The binder, a helical minibinder of 81 residues, covered a patch of loops on the surface of a ribonuclease. One side of the patch was strongly charged, with a glutamate between two arginines, while the other presented two histidines among small and polar residues. None of these designs was made or tested, and all structures and binding outcomes were computed.

Target sequence: MPGSAVASLAVAGLPAQGNEVLVMIRQGGPFRYEKDGTVFGNRERLLPSQKRGYYREYTVPTPGLSHRGARRIVCGGQQPKRPDACFYTDDHYSSFRLIVE

Starting binder sequence: HKLSKEERKLLKELQKELRKLRKRYGRKMKKLIKKYPGPNVGLSAEEIDKIYDKLNDEKMEEIDKIKEKYKKKFKKVRKKQ

A model of the two together, with the target as the first chain:
């Protein structure tokens, strides 16, 4: 069944670090981690199907951790600074919620 | 273009295998996240990041195996048509 809805997450429900990352995405950086801004393959097809290169991933820092943790934002679009949609995971890509304004 | 009855059955089987895999690795990932909840003792940040990445890589390898198995099954069904 193609087109299964991804659950939604209101922007107000993001951790503060997630909102900061959204600002950085729209500005084109700066980003903290080497992997930030790299292509996300969507190999499990948990997000809507798109051409390779459509999705990019970004780390959302977790307070108190020395490592990247499990929080990520993945945005899709033709222009990385103007994404069509962004999705949040707090479980290292195991599930996603659509960020809605 | 509509899939045949046999192709729809294969698709359902594929989706079921992927759901089971996601559940299994989801549980493994939750345990891993609980294991590294704060500043680390004995491991660098890079080493912990590699542990996360290794688990995800293992999941992707299993997904590749499942997809290859079903790619062959779809080819076989389509050759009979």
């Amino acid at each position: 069944m193609p087109g299964s809805a991804v659950a939604s997450l209101a922007v107000a429900g993001l951790p503060a670090q997630g909102n900061e990352v959204l600002v950085m995405i729209r500005q084109g950086g700066p980003f903290r981690y080497e992997k930030d801004g790299t292509v996300f393959g969507n190999r499990e097809r948990l997000l809507p199907s798109q051409k390779r290169g459509y999705y990019r991933e970004y780390t959302v820092p977790t307070p108190g951790l020395s490592h990247r943790g499990a929080r990520r934002i993945v945005c899709g679009g033709q222009q990385p600074k103007r994404p069509d949609a962004c999705f949040y995971t707090d479980d290292h890509y195991s599930s996603f919620r659509l960020i809605v304004e | 273009h509509k899939l045949s009855k046999e192709e729809r059955k294969l698709l359902k089987e594929l989706q079921k295998e992927l759901r089971k895999l996601r559940k299994r690795y989801g549980r493994k990932m939750k345990k891993l996240i609980k294991k590294y909840p704060g500043p680390n003792v004995g491991l660098s940040a890079e080493e912990i990041d590699k542990i996360y990445d290794k688990l995800n890589d293992e999941k992707m390898e299993e997904i590749d195996k499942i997809k290859e198995k079903y790619k062959k099954k779809f080819k076989k069904v389509r050759k009979k048509q």

The binder's second helix initially supplied most of the contacts. Its Ala45, Ile48, Asp49 and Tyr52 gathered around target His67, and farther along, Lys59, Met60, Ile63, Asp64 and Lys67 faced the target's charged loop of Arg43, Glu44 and Arg45. The first helix and the connecting loop made the remaining contacts. Each trial began from, and was compared with, the best design up to that point, called the parent sequence.

Trial 1 made two replacements in the second helix, Ile48 to Ala and Tyr52 to Thr, and the design ranked worse. Alanine still touched target His67, but threonine only grazed target His92, whereas the tyrosine had rested against both histidines. Binder Ile33 also traded target Asp91 for His67 and Gly69. Losing the aromatic ring was a plausible cost, although the two replacements could not be judged separately.

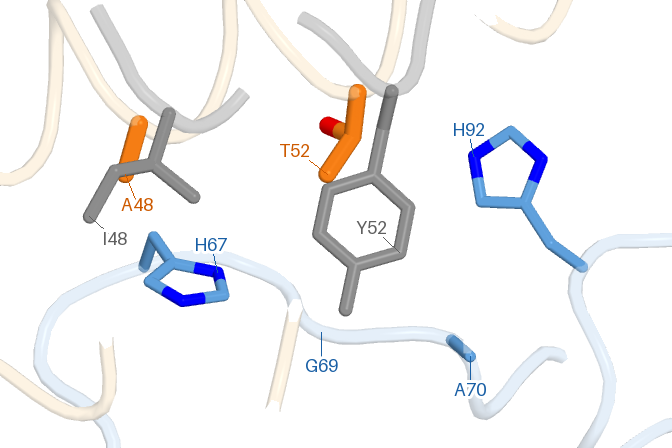
Tyr52 to Thr and Ile48 to Ala, with old side chains in gray, new ones in orange, and target His67, Gly69, Ala70 and His92 in blue. Only one of the repeated predictions is pictured each time, with dashes for its possible hydrogen bonds; the discussion ignores those that don't recur across predictions.

In trial 2, changing Lys67 to Glu in the second helix left the ranking about the same. The lysine had hydrogen-bonded to the backbone of target Arg43 while sitting near the like charge of Arg45. Glutamate formed a salt bridge with Arg43, and the first helix gained contacts, but binder Met60 and Ile63 lost theirs with target Glu44. Gains and losses may have cancelled, and the parent sequence was retained.

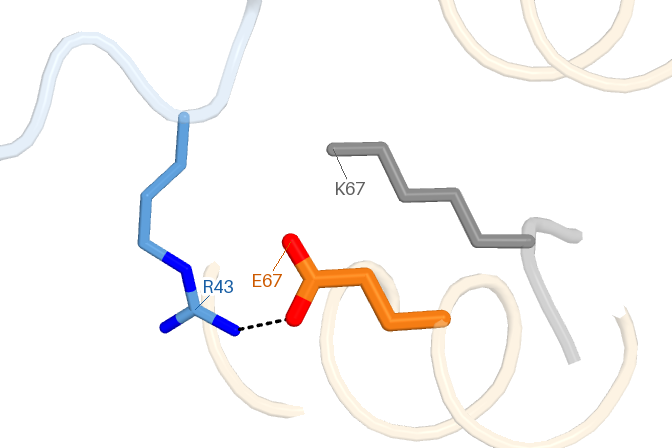
Lys67 to Glu, shown with target Arg43.

Trial 3 changed Ile48 to Ser, and the binder was far less likely to bind, by the model. Isoleucine had lain against target His67. The serine variant could not be placed reliably on the target, so its contacts were unknown. A small polar side chain may have removed nonpolar support for the histidine or for the binder's own fold.

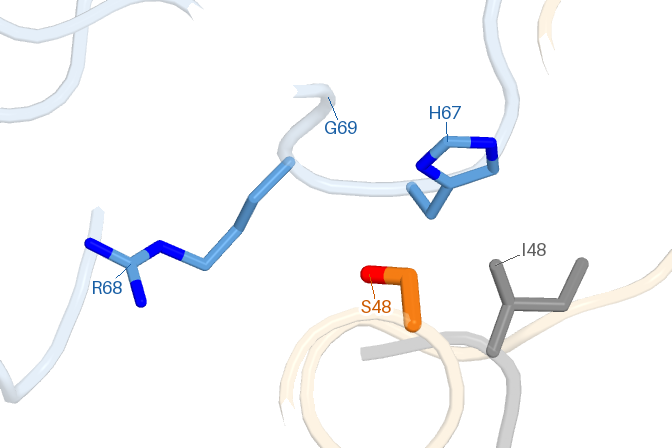
Ile48 to Ser, with target His67, Arg68 and Gly69.

Tyr36 to Thr, in the binder's connecting loop, made no appreciable difference to the ranking in trial 4. Both residues formed a backbone hydrogen bond to target His67. Main-chain atoms remain when a side chain is exchanged, which probably explained the tolerance. The replacement was not carried forward.

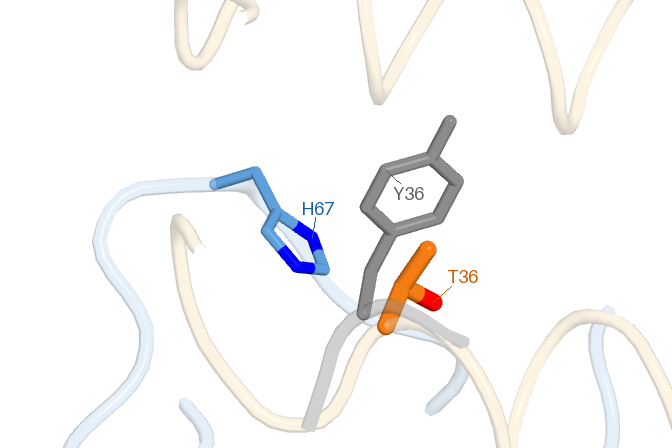
Tyr36 to Thr beside target His67.

With Met60 to Leu in trial 5, the modelled interface improved. This second-helix position lay against target Arg43 and Glu44 both before and after, and binder Arg22 gained a hydrogen bond to the Glu44 backbone. Leucine is similar in size to methionine but less flexible, so it may have offered a steadier surface to the nonpolar stems of those charged side chains. Leu60 entered the parent sequence.

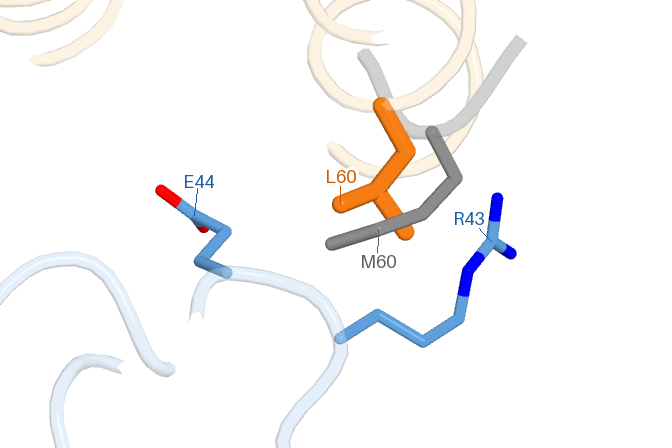
Met60 to Leu, with target Arg43 and Glu44.

Trial 6 changed the new Leu60 to Val, and the design ranked far worse. Valine kept the contact with target Arg43 but no longer reached Glu44. That alone hardly explained so large a drop. Valine is shorter and branches next to the backbone, which suits a helix less well, and both properties may have contributed.

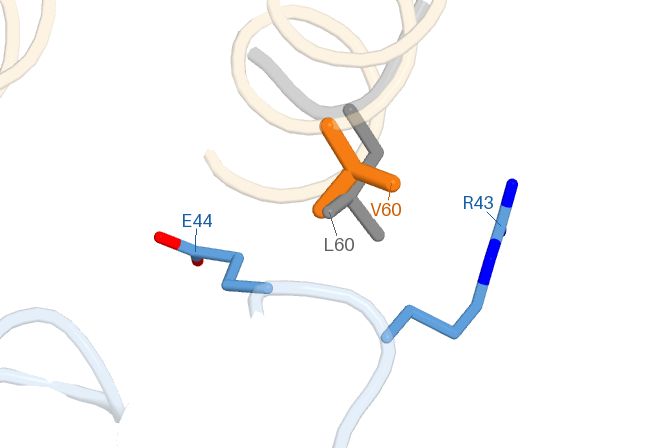
Leu60 to Val, with target Arg43 and Glu44.

Trial 7 combined Pro37 to Met in the loop with Tyr52 to Glu, and the modelled interface deteriorated sharply. Methionine settled against target Leu65, which proline had only brushed. Glutamate hydrogen-bonded to target His67 but gave up the tyrosine's packing against His67, Ala70 and His92. As in trial 1, the result suggested a role for the ring, though removing proline could also have loosened the loop.

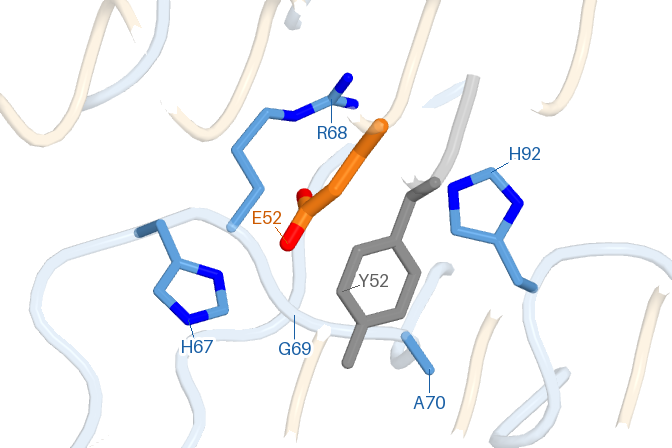
Tyr52 to Glu, with target His67, Arg68, Gly69, Ala70 and His92.

In trial 8, Tyr36 to Gln together with Asp64 to Tyr made binding far less likely, by the model. In the parent sequence, Tyr36 had its backbone hydrogen bond to target His67, and Asp64 in the second helix formed a salt bridge with target Arg43. No dependable arrangement of the complex emerged for the variant. Since position 36 had tolerated threonine, the lost negative charge was the likelier cause, but neither replacement was tried alone.

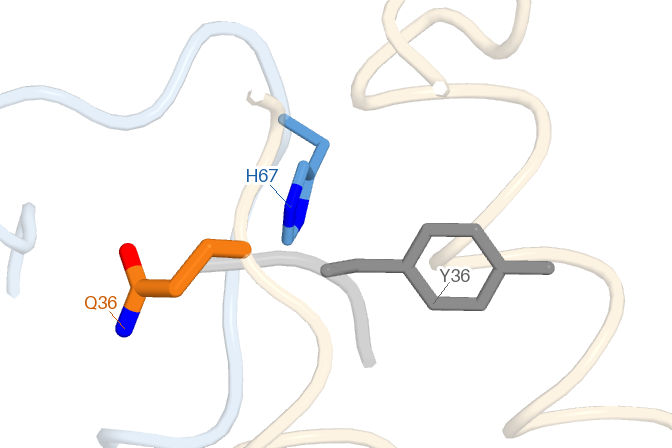
Tyr36 to Gln near target His67, with the variant superimposed on the pose of the parent sequence.

Trial 9 changed Asn56 to Tyr in the second helix, and the design ranked better. Asparagine had contacted only target His92, while tyrosine lay against both His92 and Tyr93. The larger ring apparently extended the packing across these neighbouring aromatic side chains. Tyr56 joined Leu60 in the parent sequence.

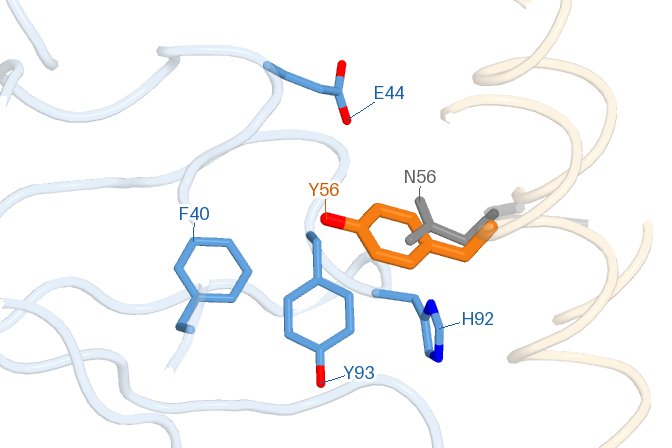
Asn56 to Tyr, with target Phe40, Glu44, His92 and Tyr93.

After Lys71 to Glu in trial 10, the design was about as likely to bind as before, by the model. The position lay farther along the second helix, and neither residue made a lasting contact with the target, consistent with a charge reversal having little effect. Binder Tyr52 picked up a contact with target Gly69 without evident benefit. Lys71 stayed.

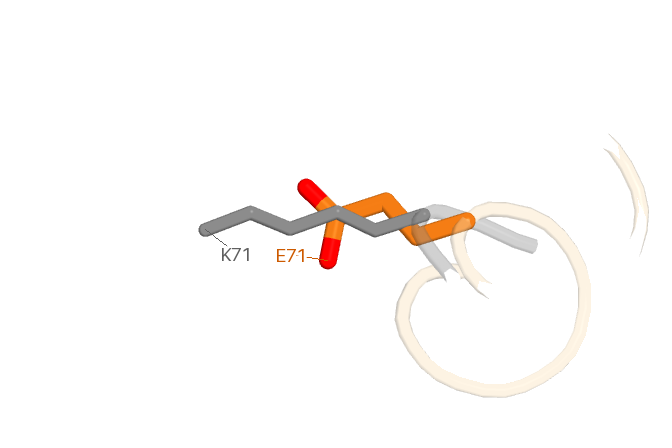
Lys71 to Glu, with no target residue near enough to be drawn.

Trial 11 paired Ala45 to Met with Asp53 to Gln, both in the second helix, and the modelled interface deteriorated. Methionine touched target Ser66 and His67, as alanine had. Aspartate had skimmed target His92, and glutamine made only marginal contact with His92 and Lys35. Meanwhile, binder Asp49 lost its packing against target His67. Crowding by methionine or removal of the negative charge could have been responsible.

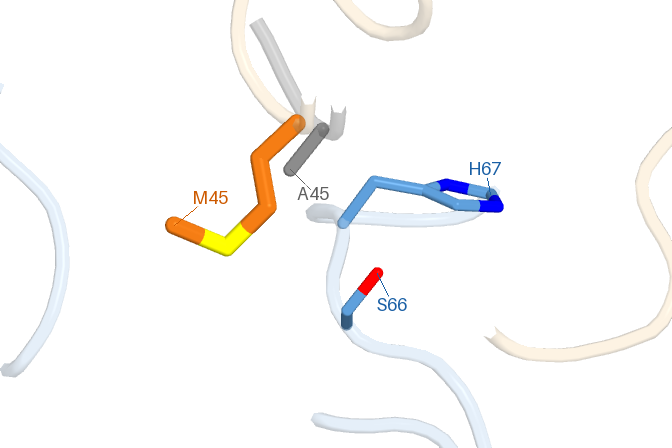
Ala45 to Met beside target Ser66 and His67.

The design in trial 12, carrying Pro37 to Trp and Tyr56 to Met, ranked far worse. Tryptophan lay against target Thr62, in place of proline's glancing contact with Leu65, and methionine kept the tyrosine's partners, target His92 and Tyr93. Binder Tyr52 gained target Gly69, but binder Ala45 and Asp49 lost their packing with target Ser66 and His67, respectively. A disturbed loop and the loss of an aromatic ring were both possible explanations.

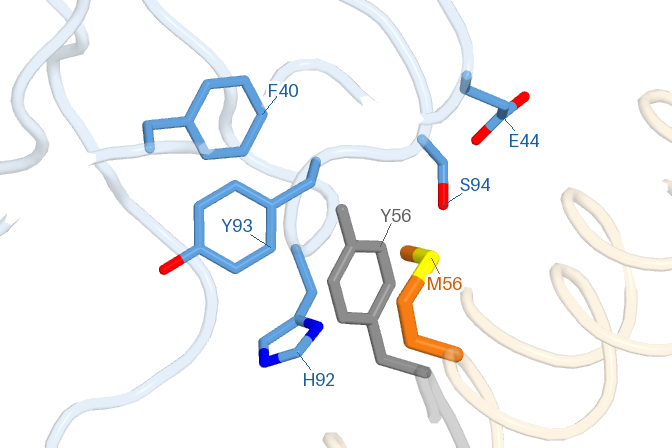
Tyr56 to Met, with target Phe40, Glu44, His92, Tyr93 and Ser94.

Trial 13 changed Ile33 to Glu in the first helix and Pro39 to Gln in the loop, leaving the design less likely to bind, by the model. Isoleucine had rested against target Ala70 and Asp91, whereas glutamate scarcely reached Ala70. Position 39 shifted its faint contact from target Gly64 to Ser66, and binder Lys59 lost its packing against target Glu44. Putting an acid in a nonpolar position near Asp91 was plausibly unfavourable, though its effect was not isolated.

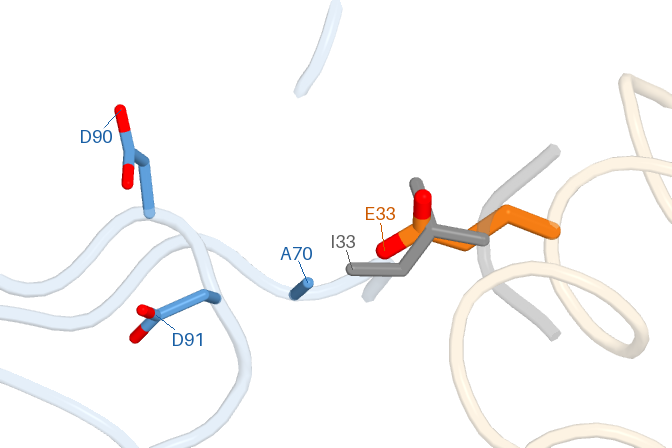
Ile33 to Glu, with target Ala70, Asp90 and Asp91.

Trial 14 paired Asp57 to Glu with Lys67 to Phe, both in the second helix, and the modelled interface improved. Aspartate had made no persistent target contact, but glutamate, one methylene longer, formed a salt bridge with target Arg43. Phenylalanine gave up the lysine's hydrogen bond to the Arg43 backbone and lay against target Arg45, where there had been a like charge close by. Either change could have helped, since arginine pairs with acids and also packs well on aromatic rings. Both passed into the parent sequence.

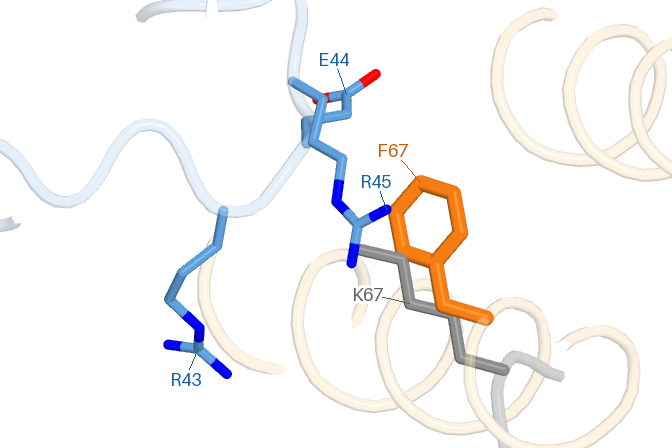
Lys67 to Phe, with target Arg43, Glu44 and Arg45.

In trial 15, Asp64 to Glu left the modelled interface essentially unchanged. Both acids formed a salt bridge with target Arg43, suggesting that charge mattered more than length at this position. The parent sequence kept Asp64.

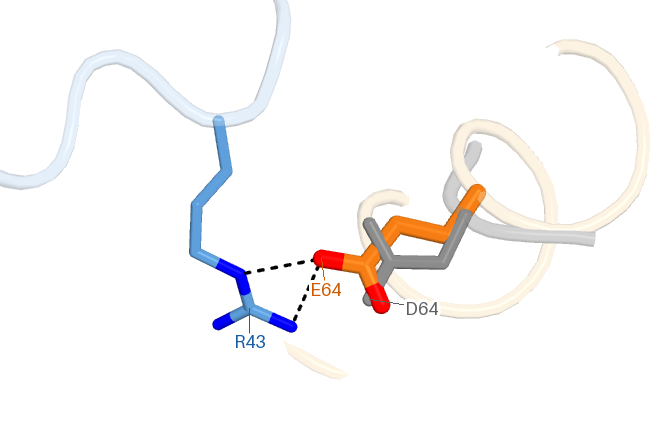
Asp64 to Glu beside target Arg43.

Trial 16 introduced Leu60 to Arg and Phe67 to Tyr, and the design ranked far worse. Leucine had packed against target Arg43, and arginine now placed a positive charge beside it. Tyrosine preserved the contact with target Arg45, and binder Arg22 gained one with target Leu46. Repulsion at position 60 was the more likely explanation, although a cost from the tyrosine could not be excluded.

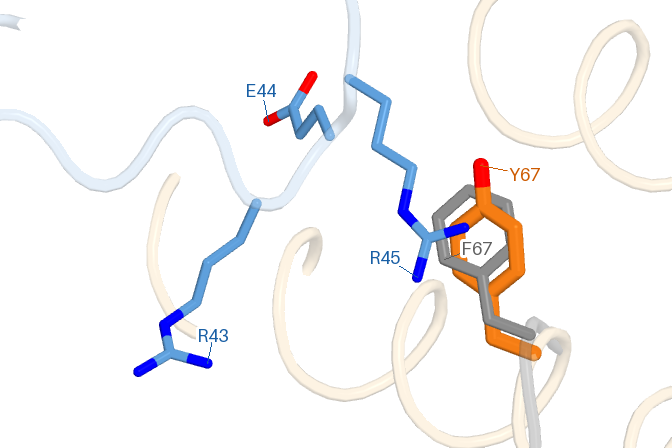
Phe67 to Tyr, with target Arg43, Glu44 and Arg45.

With Ile48 to Val in trial 17, the design ranked about level with the parent sequence, which was retained. Valine maintained the contact with target His67. Set against the serine result, this suggested that the position could spare a carbon as long as it remained nonpolar and reasonably bulky.

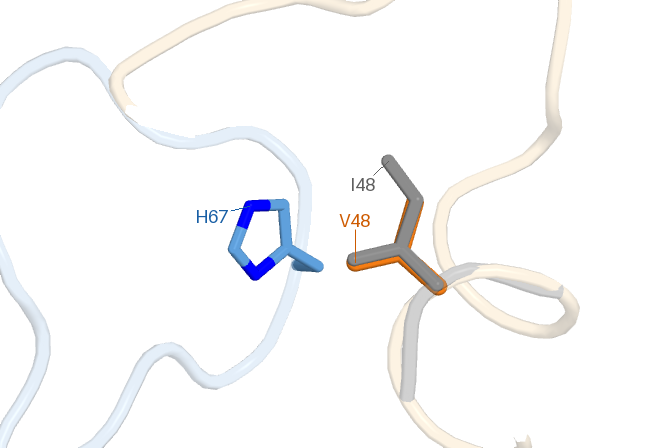
Ile48 to Val beside target His67.

The best design overall came from trial 14 and carried Asn56 to Tyr, Asp57 to Glu, Met60 to Leu and Lys67 to Phe. It ranked far better than the starting binder, and its interface was predicted with confidence.

Final binder sequence: HKLSKEERKLLKELQKELRKLRKRYGRKMKKLIKKYPGPNVGLSAEEIDKIYDKLYEEKLEEIDKIFEKYKKKFKKVRKKQ

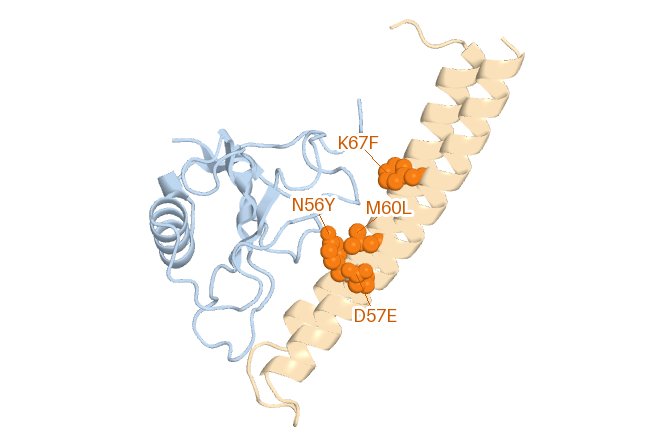
The whole final complex, with the target in pale blue, the binder in pale orange and the side chains that differ from the start as orange spheres.

On the histidine side of the target, the predictions favored nonpolar and aromatic packing. Target His67 was best served by isoleucine or valine at binder position 48, with Ala45, Asp49 and the backbone of position 36 around it. Binder Tyr52 spanned target His67 and His92, Tyr56 covered target His92 and Tyr93, and Met29 and Ile33 added support from the first helix. Along the target's charged loop, the predictions favored leucine at binder position 60 and acids at 57 and 64 around Arg43, with phenylalanine at 67 against Arg45, although the replacements at 57 and 67 were only assessed together. Binder Arg22, Lys59 and Ile63 engaged target Glu44, and binder Asp53 paired with target Lys35.

The clearest things to avoid were serine at binder position 48 and valine at 60. Paired replacements also argued, less directly, against a positive charge at 60, an acid at 33, bulk at 45, and giving up the loop prolines, the acid at 64 or the rings at 52 and 56.